The target is a DUF523 domain-containing protein.

Target sequence: MKIGMSACLAGRNCKYNGKNNLNEKVMKQFENDKIILVCPEQLGGLDTPRIPCEIRSGRAVNREGTDVTEQFEQGADAAFELVKDCDLVVLQPRSPSCGASHVYDGTFSGKLVEGCGIFAKKCKMSNIPIMEAESEK

Starting nanobody, numbered sequentially along its chain: EVQLVESGGGVVQPGGSLRLSCAASGSLFIINTVYWYRQAAGIERELIATITKSGFTYYVDSVKGRFTISRDNSENTMYLQMNSLRAEDTGLYYCAAYLNVDGRKKKYWGQGTLVTVSS

This is the structural model for those sequences.
């Protein structure tokens, strides 16, 4: 199968803090598949490291109050171009780009709400199957 | 002002290689994410390769393993090494880059360089 994947799950240091979310279970599960990595925030020209963002009313806002939605959308478009022909996308949960079921609520308080990140929303609207990576199970 | 200029296009036989260059000119800018796009006649421009400021690369499946994107920050020049070229690789190749100019981040586009793969 051809699998689109959040690059941080594969161990790339592309998170806002310069670290990764390496998920060995996910990597083993898809080890015999073709993997197409994406990091929508890097693809949108955001720095690594960078000020963390949360989704507020459909917009990406960083902790200092700067609206970076345009870069998130540019990055989501670029990421989608890379994965549009994939059979499945495996996404990092809770991410303002990749979270497919829950995102932080924009208050930077650790509160989760139902919703999806900007890239995950594009995948859903285009009917690409999505799997959120589980961290422990 | 800030400009991106592609070069290195040309005519090559199937199985051949070309190296495209994209030179950024101007002053007081920092190059962030760099993109290569291609456009075949009558088709919309498609993204094929990306390299981030951190050096991470992303490729569409059709070029992965054949094309290598790279950058030389000291020369403000970005490259696309294209190996094992096929007829379907024929098209206009555009570079684009997110540039930080005076604190403003904006995506800039080159004008394109033509690659023709034919026997």
């Amino acid at each position: 199968m051809k699998i689109g994947m959040s690059a941080c799950l594969a161990g790339r240091n592309c998170k806002y803090n310069g670290k990764n979310n390496l998920n060995e279970k996910v990597m083993k599960q898809f080890e015999n598949d073709k993997i197409i990595l994406v990091c929508p925030e890097q693809l949108g020209g955001l720095d690594t490291p960078r000020i963390p963002c949360e989704i507020r009313s459909g917009r990406a806002v960083n902790r200092e109050g700067t609206d970076v939605t345009e870069q998130f959308e540019q990055g989501a478009d670029a990421a989608f171009e890379l994965v549009k022909d994939c059979d499945l996308v495996v996404l990092q949960p809770r991410s303002p780009s990749c979270g497919a079921s829950h995102v932080y609520d924009g208050t930077f308080s650790g509160k989760l709400v139902e919703g999806c990140g900007i890239f995950a929303k594009k995948c859903k609207m285009s009917n690409i199957p999505i799997m959120e990576a589980e961290s422990e199970k | 002002e800030v400009q991106l200029v592609e070069s290195g296009g040309g005519v090559v036989q199937p199985g051949g290689s070309l190296r495209l260059s994209c030179a950024a000119s101007g002053s007081l800018f920092i190059i962030n994410t760099v993109y290569w796009y291609r456009q075949a006649a009558g088709i919309e421009r498609e993204l094929i390769a990306t390299i981030t400021k951190s050096g991470f690369t992303y490729y569409v499946d059709s070029v992965k393993g054949r094309f290598t994107i790279s950058r030389d920050n000291s020369e403000n020049t970005m490259y696309l090494q294209m190996n094992s070229l096929r007829a379907e690789d024929t098209g206009l190749y555009y570079c684009a880059a997110y540039l930080n100019v005076d604190g403003r981040k904006k995506k800039y586009w080159g004008q394109g360089t033509l690659v023709t793969v034919s026997s």

All structures and outcomes here are computed predictions, untested by experiment.

Q: Trial 1 makes Y58->Q in the binder's CDR2 and Y98->F in CDR3. Y58 lies against target R12, L37, V38, C39 and L43 and hydrogen-bonds to Q42; Y98 touches target G45, Q71 and Q74. What is the predicted consequence for binding?

A: Improvement. This becomes the current lead. Q58 hydrogen-bonds to the target's L37 backbone and touches L82, while F98 keeps the tyrosine's contacts and adds target G44. An amide may suit that strand's backbone, but neither substitution can be credited alone.

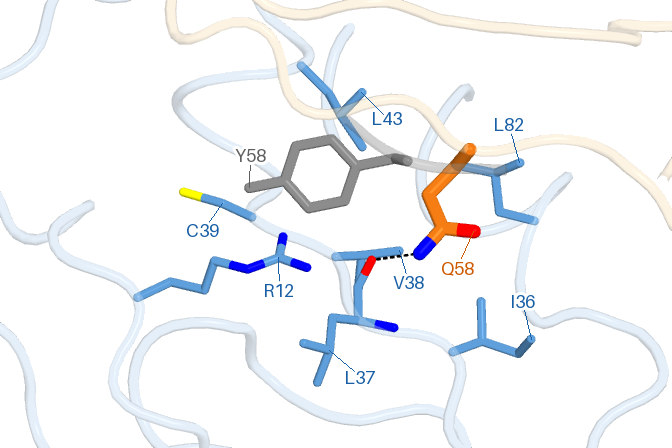
Y58->Q, with the old side chain gray, the new one orange and target residues, including L37 and L82, blue. Dashes in these pictures mark polar contacts in a single prediction; the discussion ignores those that don't recur across predictions.

Q: Trial 2 makes Q58->I, replacing the amide that bonds to target L37 and touches L82. Briefly, what is expected for binding?

A: It suffers, so Q58 stays. Isoleucine meets target V38, L43 and L82, but those nonpolar contacts apparently cannot repay the lost hydrogen bond.

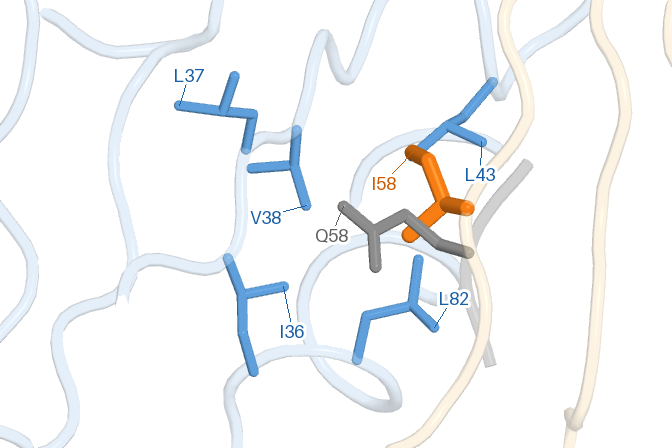
Q58->I beside target L37, V38, L43 and L82.

Q: Trial 3 pairs Y35->N in CDR1 with K105->S in CDR3. Y35 hydrogen-bonds to the target's L43 backbone; K105 forms a salt bridge with target D47 and touches Q71. Is this predicted to improve on the current lead?

A: No, it is a large step backward. N35 finds no lasting contact, S105 only grazes target G45 and Q71, and binder F98 loses target Q71. Both replacements may be too short.

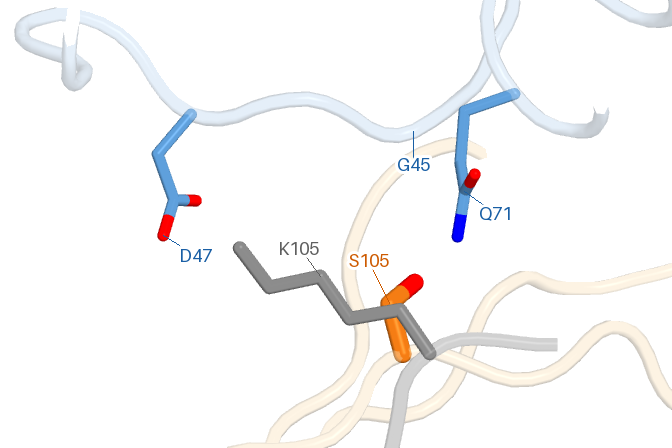
K105->S near target G45, D47 and Q71.

Q: Trial 4 makes K107->L in CDR3, where the lysine hydrogen-bonds to target Q74. Which word describes the modelled effect on binding?

A: Improvement. L107 joins the current lead. It rests against target Q74, which also gains a contact with binder Y35 and a hydrogen bond from framework Y37. Leucine may let these neighbours settle around the target helix.

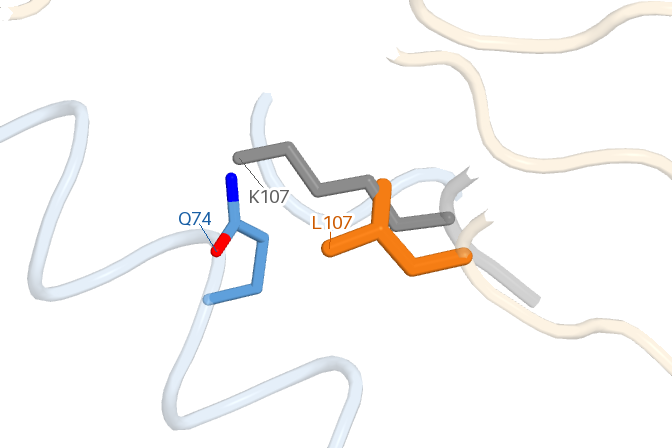
K107->L next to target Q74.

Q: Trial 5 combines F56->E in CDR2 with D102->G in CDR3. F56 leans on target R12, while D102 has no stable partner. Briefly, how does predicted binding respond?

A: It falls sharply, and the pair is dropped. E56 forms a salt bridge with target R12, but binder T52 loses target Q42. An exposed charge pair may be worth less than a ring against arginine, or glycine may loosen CDR3.

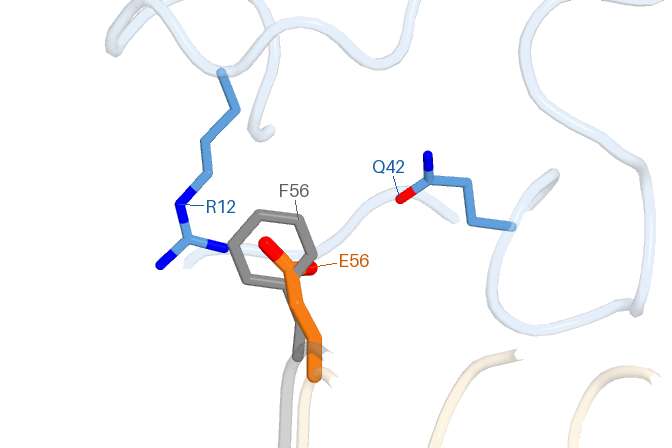
F56->E with target R12 and Q42.

Q: Trial 6 makes D102->R alone, reversing a charge that has no steady hold on the target. Would you expect it to beat the current lead?

A: No, the two are predicted to be roughly equal, and D102 stays. Arginine finds no partner either. This tolerance points toward F56->E as the previous trial's problem, although glycine could have its own cost.

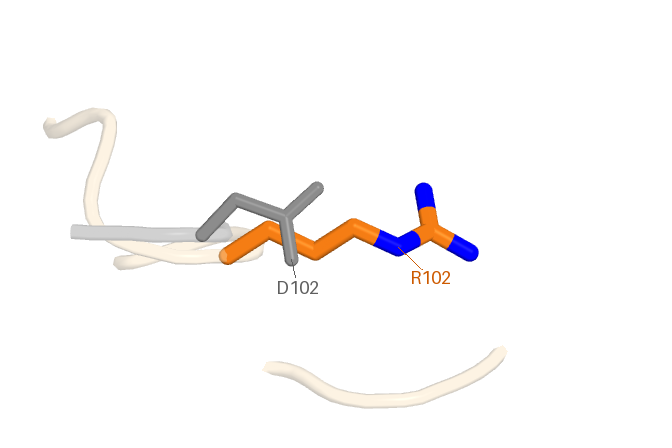
D102->R, with no target residue near enough to draw.

Q: Trial 7 makes T33->V in CDR1. The threonine hydrogen-bonds to the target's Q42 backbone and touches L43. What is the computed effect on binding?

A: Negligible. T33 is retained. The similarly shaped valine touches target L43 and G45, while binder Y35 and F98 pick up target A78 and E70, respectively, perhaps offsetting the lost bond.

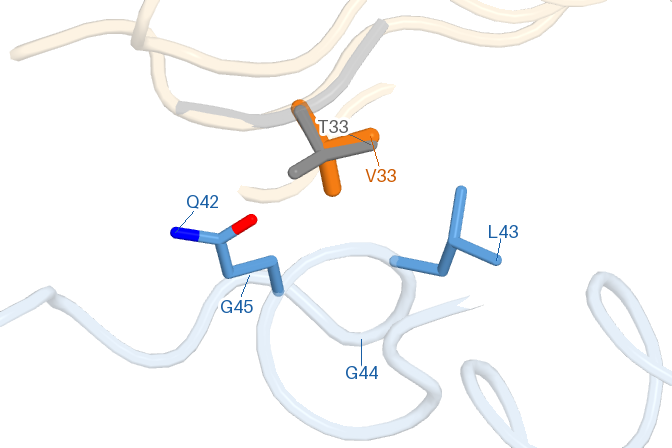
T33->V beside target Q42, L43 and G45.

Q: Trial 8 makes T33->N and Y35->K. T33 bonds to the target's Q42 backbone and touches L43; Y35 bonds to the L43 backbone and touches target Q74. In short, what happens to predicted binding?

A: It is severely impaired, and neither is kept. The binder cannot be placed reliably, so its contacts are unknown. Disturbing both backbone bonds may unseat CDR1.

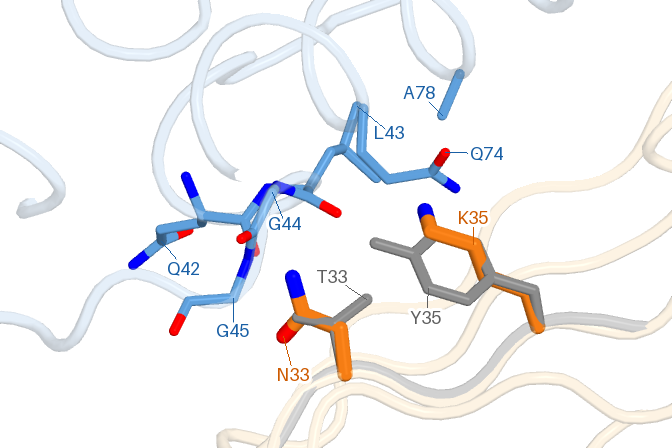
Y35->K and T33->N laid onto the earlier design's pose, near target Q42, L43 and Q74.

Q: Trial 9 makes N32->Y in CDR1. The asparagine sits against target G45, hydrogen-bonding to its backbone and to target D47. Is the variant predicted to surpass the current lead?

A: No, it is a step backward. Y32 still touches G45 but makes neither bond, and binder K105 loses its salt bridge to D47. Although binder T33 gains a bond to the G45 backbone, this target loop seems to prefer a compact amide at binder position 32.

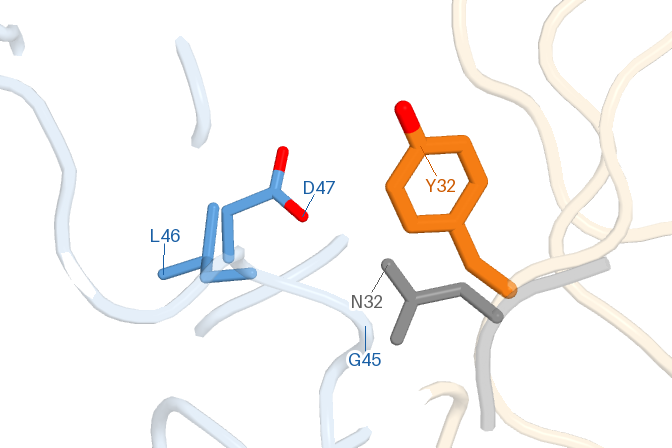
N32->Y against target G45, L46 and D47.

Q: Trial 10 joins T52->S in CDR2 with L107->P. T52 contacts target Q42, and L107 contacts target Q74. What verdict sums up the binding prediction?

A: Decline, and a large one, so both are discarded. No dependable pose emerges. Proline may distort CDR3, but the loss of threonine's methyl group could also matter.

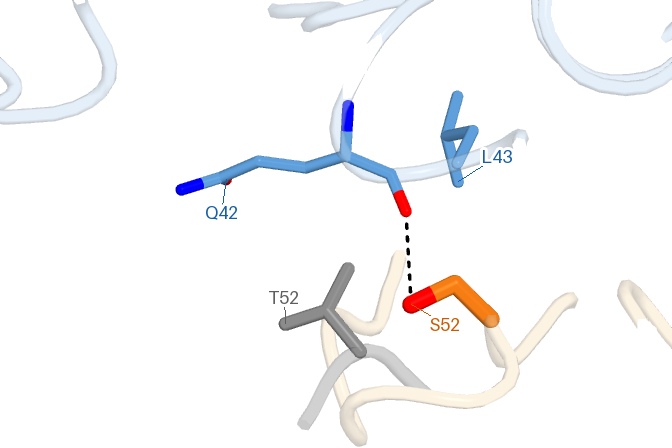
T52->S near target Q42 and L43.

Q: Trial 11 makes T50->F in CDR2, where threonine rests on target L43. Briefly, what does this do to modelled binding?

A: It impairs it greatly, and T50 stays. The ring touches target L43 and L82, while binder Q58 loses its contact with L82. The extra bulk probably crowds a space suited to a small residue.

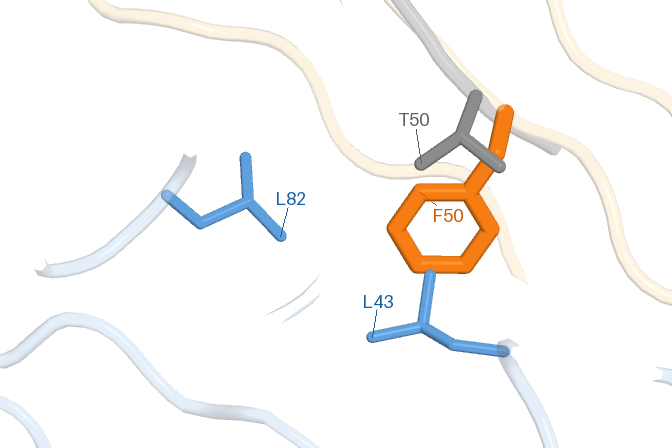
T50->F with target L43 and L82.

Q: Trial 12 makes Y35->N and F56->D. Y35 bonds to the target's L43 backbone and touches Q74, while F56 lies on target R12. Does the prediction favor this over the current lead?

A: No, it is far behind. With no trustworthy pose, contacts cannot explain why, though short polar residues plausibly fail to cover the surface that the rings did.

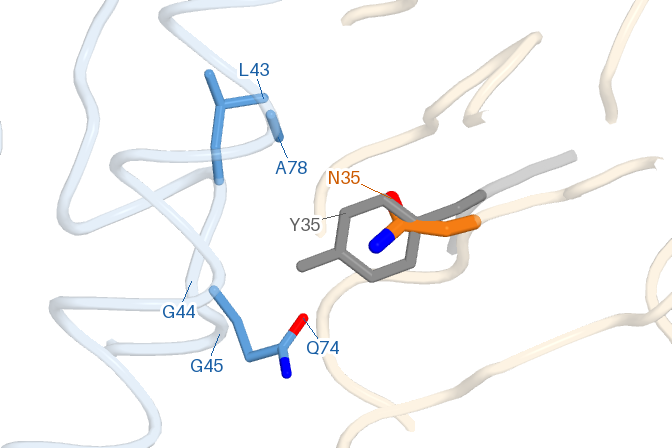
Y35->N near target L43, Q74 and A78.

Q: Trial 13 pairs Y35->K with F56->D, again replacing the rings that meet target L43, Q74 and R12. What is the expected consequence for binding?

A: Decline. The drop is steep, the binder's placement is uncertain, and the current lead stands. Lysine reaches further than asparagine, but length alone seems insufficient in this pairing.

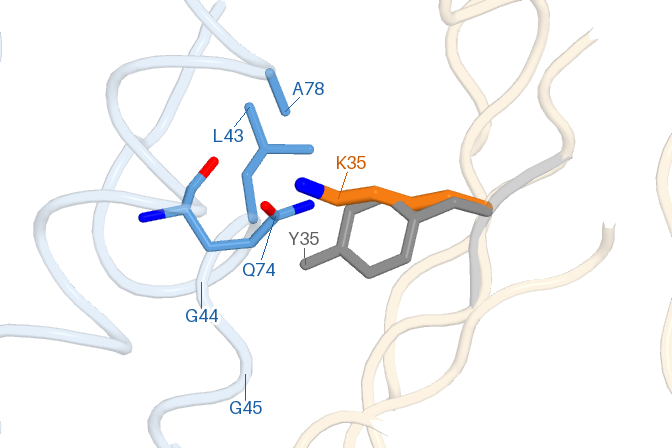
Y35->K laid onto the earlier design's pose, beside target L43, Q74 and A78.

Q: Trial 14 makes Y35->K and F98->W. Y35 engages target L43 and Q74, and F98 covers target G44, G45, Q71 and Q74. Briefly, how does predicted binding fare?

A: Much worse, so neither is adopted. W98 keeps those contacts and bonds to the L43 backbone, but K35 only brushes the target, and binder Y37, T52 and L107 lose their contacts. The missing tyrosine, the larger ring or both may disturb the fit.

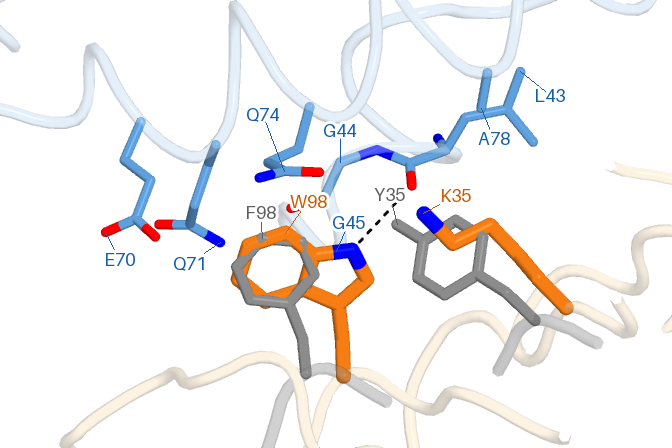
F98->W and Y35->K among target L43, G44, G45, Q71 and Q74.

Q: Trial 15 combines S54->D in CDR2 with K105->L. S54 scarcely reaches target Q42, while K105 pairs with target D47 and touches Q71. Is this predicted to improve on the current lead?

A: Yes, and both substitutions are carried forward. D54 hydrogen-bonds to Q42. L105 gives up the salt bridge but nestles against target L46 and Q71, bonding to Q71 through its own backbone. Either change could supply the gain.

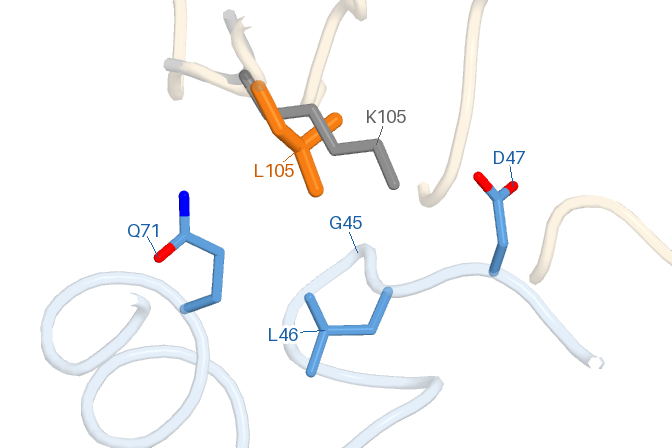
K105->L beside target L46, D47 and Q71.

Q: Trial 16 makes D54->S and Q58->Y, restoring two starting residues. D54 bonds to target Q42; Q58 bonds to the target's L37 backbone and touches L82. Which word captures the predicted change in binding?

A: Decline, by a wide margin, so the current lead holds. S54 hardly meets Q42, and binder L105 loses target L46. Y58 bonds to target R12 and touches L43 and L82, which apparently cannot replace the bonds to Q42 and L37.

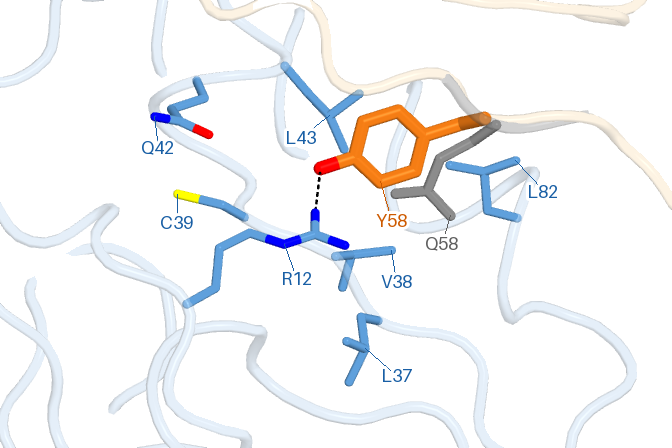
Q58->Y with target R12, L37, L43 and L82.

Q: Trial 17 makes Y35->L and Q58->M. The old side chains bond to the target backbone at L43 and L37, respectively, and touch target Q74 and L82. In brief, what is the computed effect on binding?

A: It is badly impaired, and both are set aside. L35 merely skims target L43 and A78, M58 touches L43 and L82, and binder Y37 loses its bond to Q74. Neither nonpolar side chain can supply the backbone bonds, a likely cause.

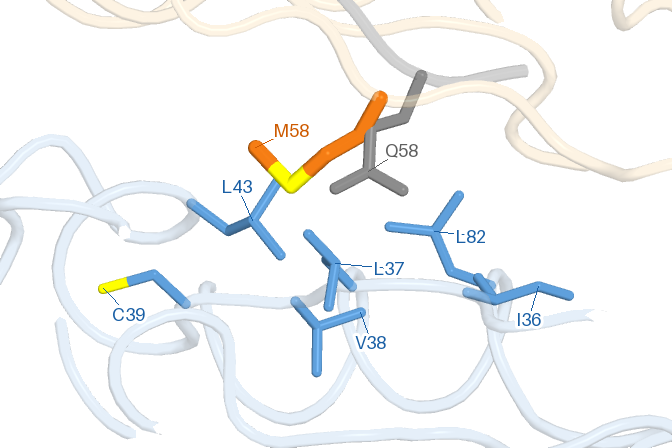
Q58->M near target L37, L43 and L82.

Q: Trial 18 makes T50->N and F56->S in CDR2, where T50 touches target L43 and F56 touches target R12. Is the variant predicted to outdo the current lead?

A: No, it is a long step backward, with no reliable bound arrangement. Lost nonpolar contact is a plausible reason, but the two effects cannot be separated.

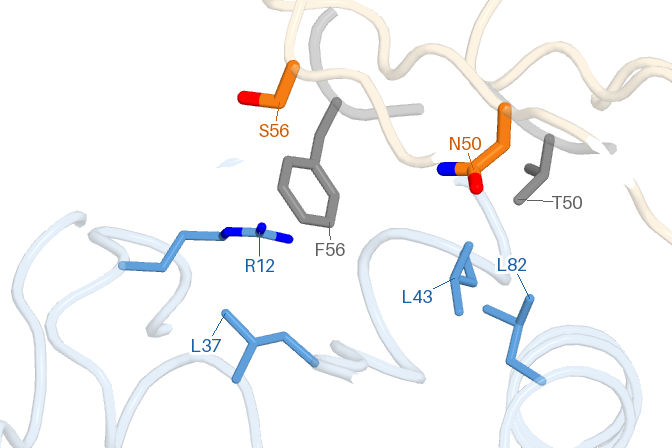
T50->N and F56->S with target R12, L37, L43 and L82.

The best design overall comes from trial 15. It carries S54->D, Y58->Q, Y98->F, K105->L and K107->L, and is predicted to bind far better than the starting nanobody.

Final sequence: EVQLVESGGGVVQPGGSLRLSCAASGSLFIINTVYWYRQAAGIERELIATITKDGFTQYVDSVKGRFTISRDNSENTMYLQMNSLRAEDTGLYYCAAFLNVDGRLKLYWGQGTLVTVSS

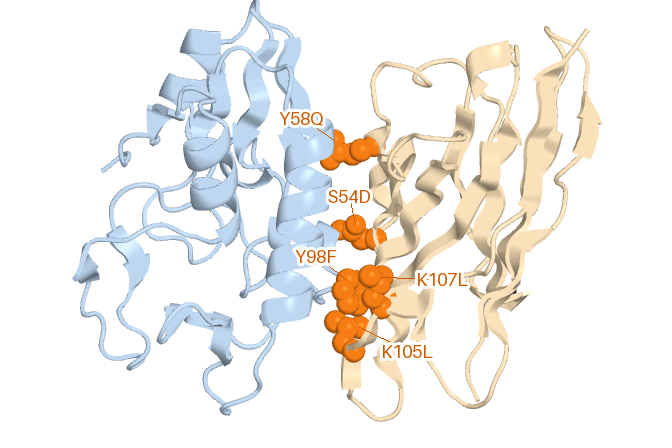
The whole final complex, with the target pale blue, the binder pale orange and side chains that differ from the start as orange spheres.

Against this target, the predictions favor hydrogen bonds to exposed backbone, surrounded by closely fitting nonpolar contacts. Single substitutions support amides at binder positions 32 and 58, facing target G45 and L37, a small residue at 50 against target L43, and leucine at 107 against target Q74. Paired substitutions suggest, less directly, keeping binder Y35 and F56, since every variant lacking either fares far worse. Binder D54, F98 and L105 belong to favored pairs, with their individual shares unknown.

Binder position 33 tolerates valine and 102 tolerates arginine, without gain. The predictions argue against bulky rings at 32 or 50, against trading the backbone bond at 58 for nonpolar contact alone, and, more tentatively, against proline at 107 or giving up the rings at 35 and 56.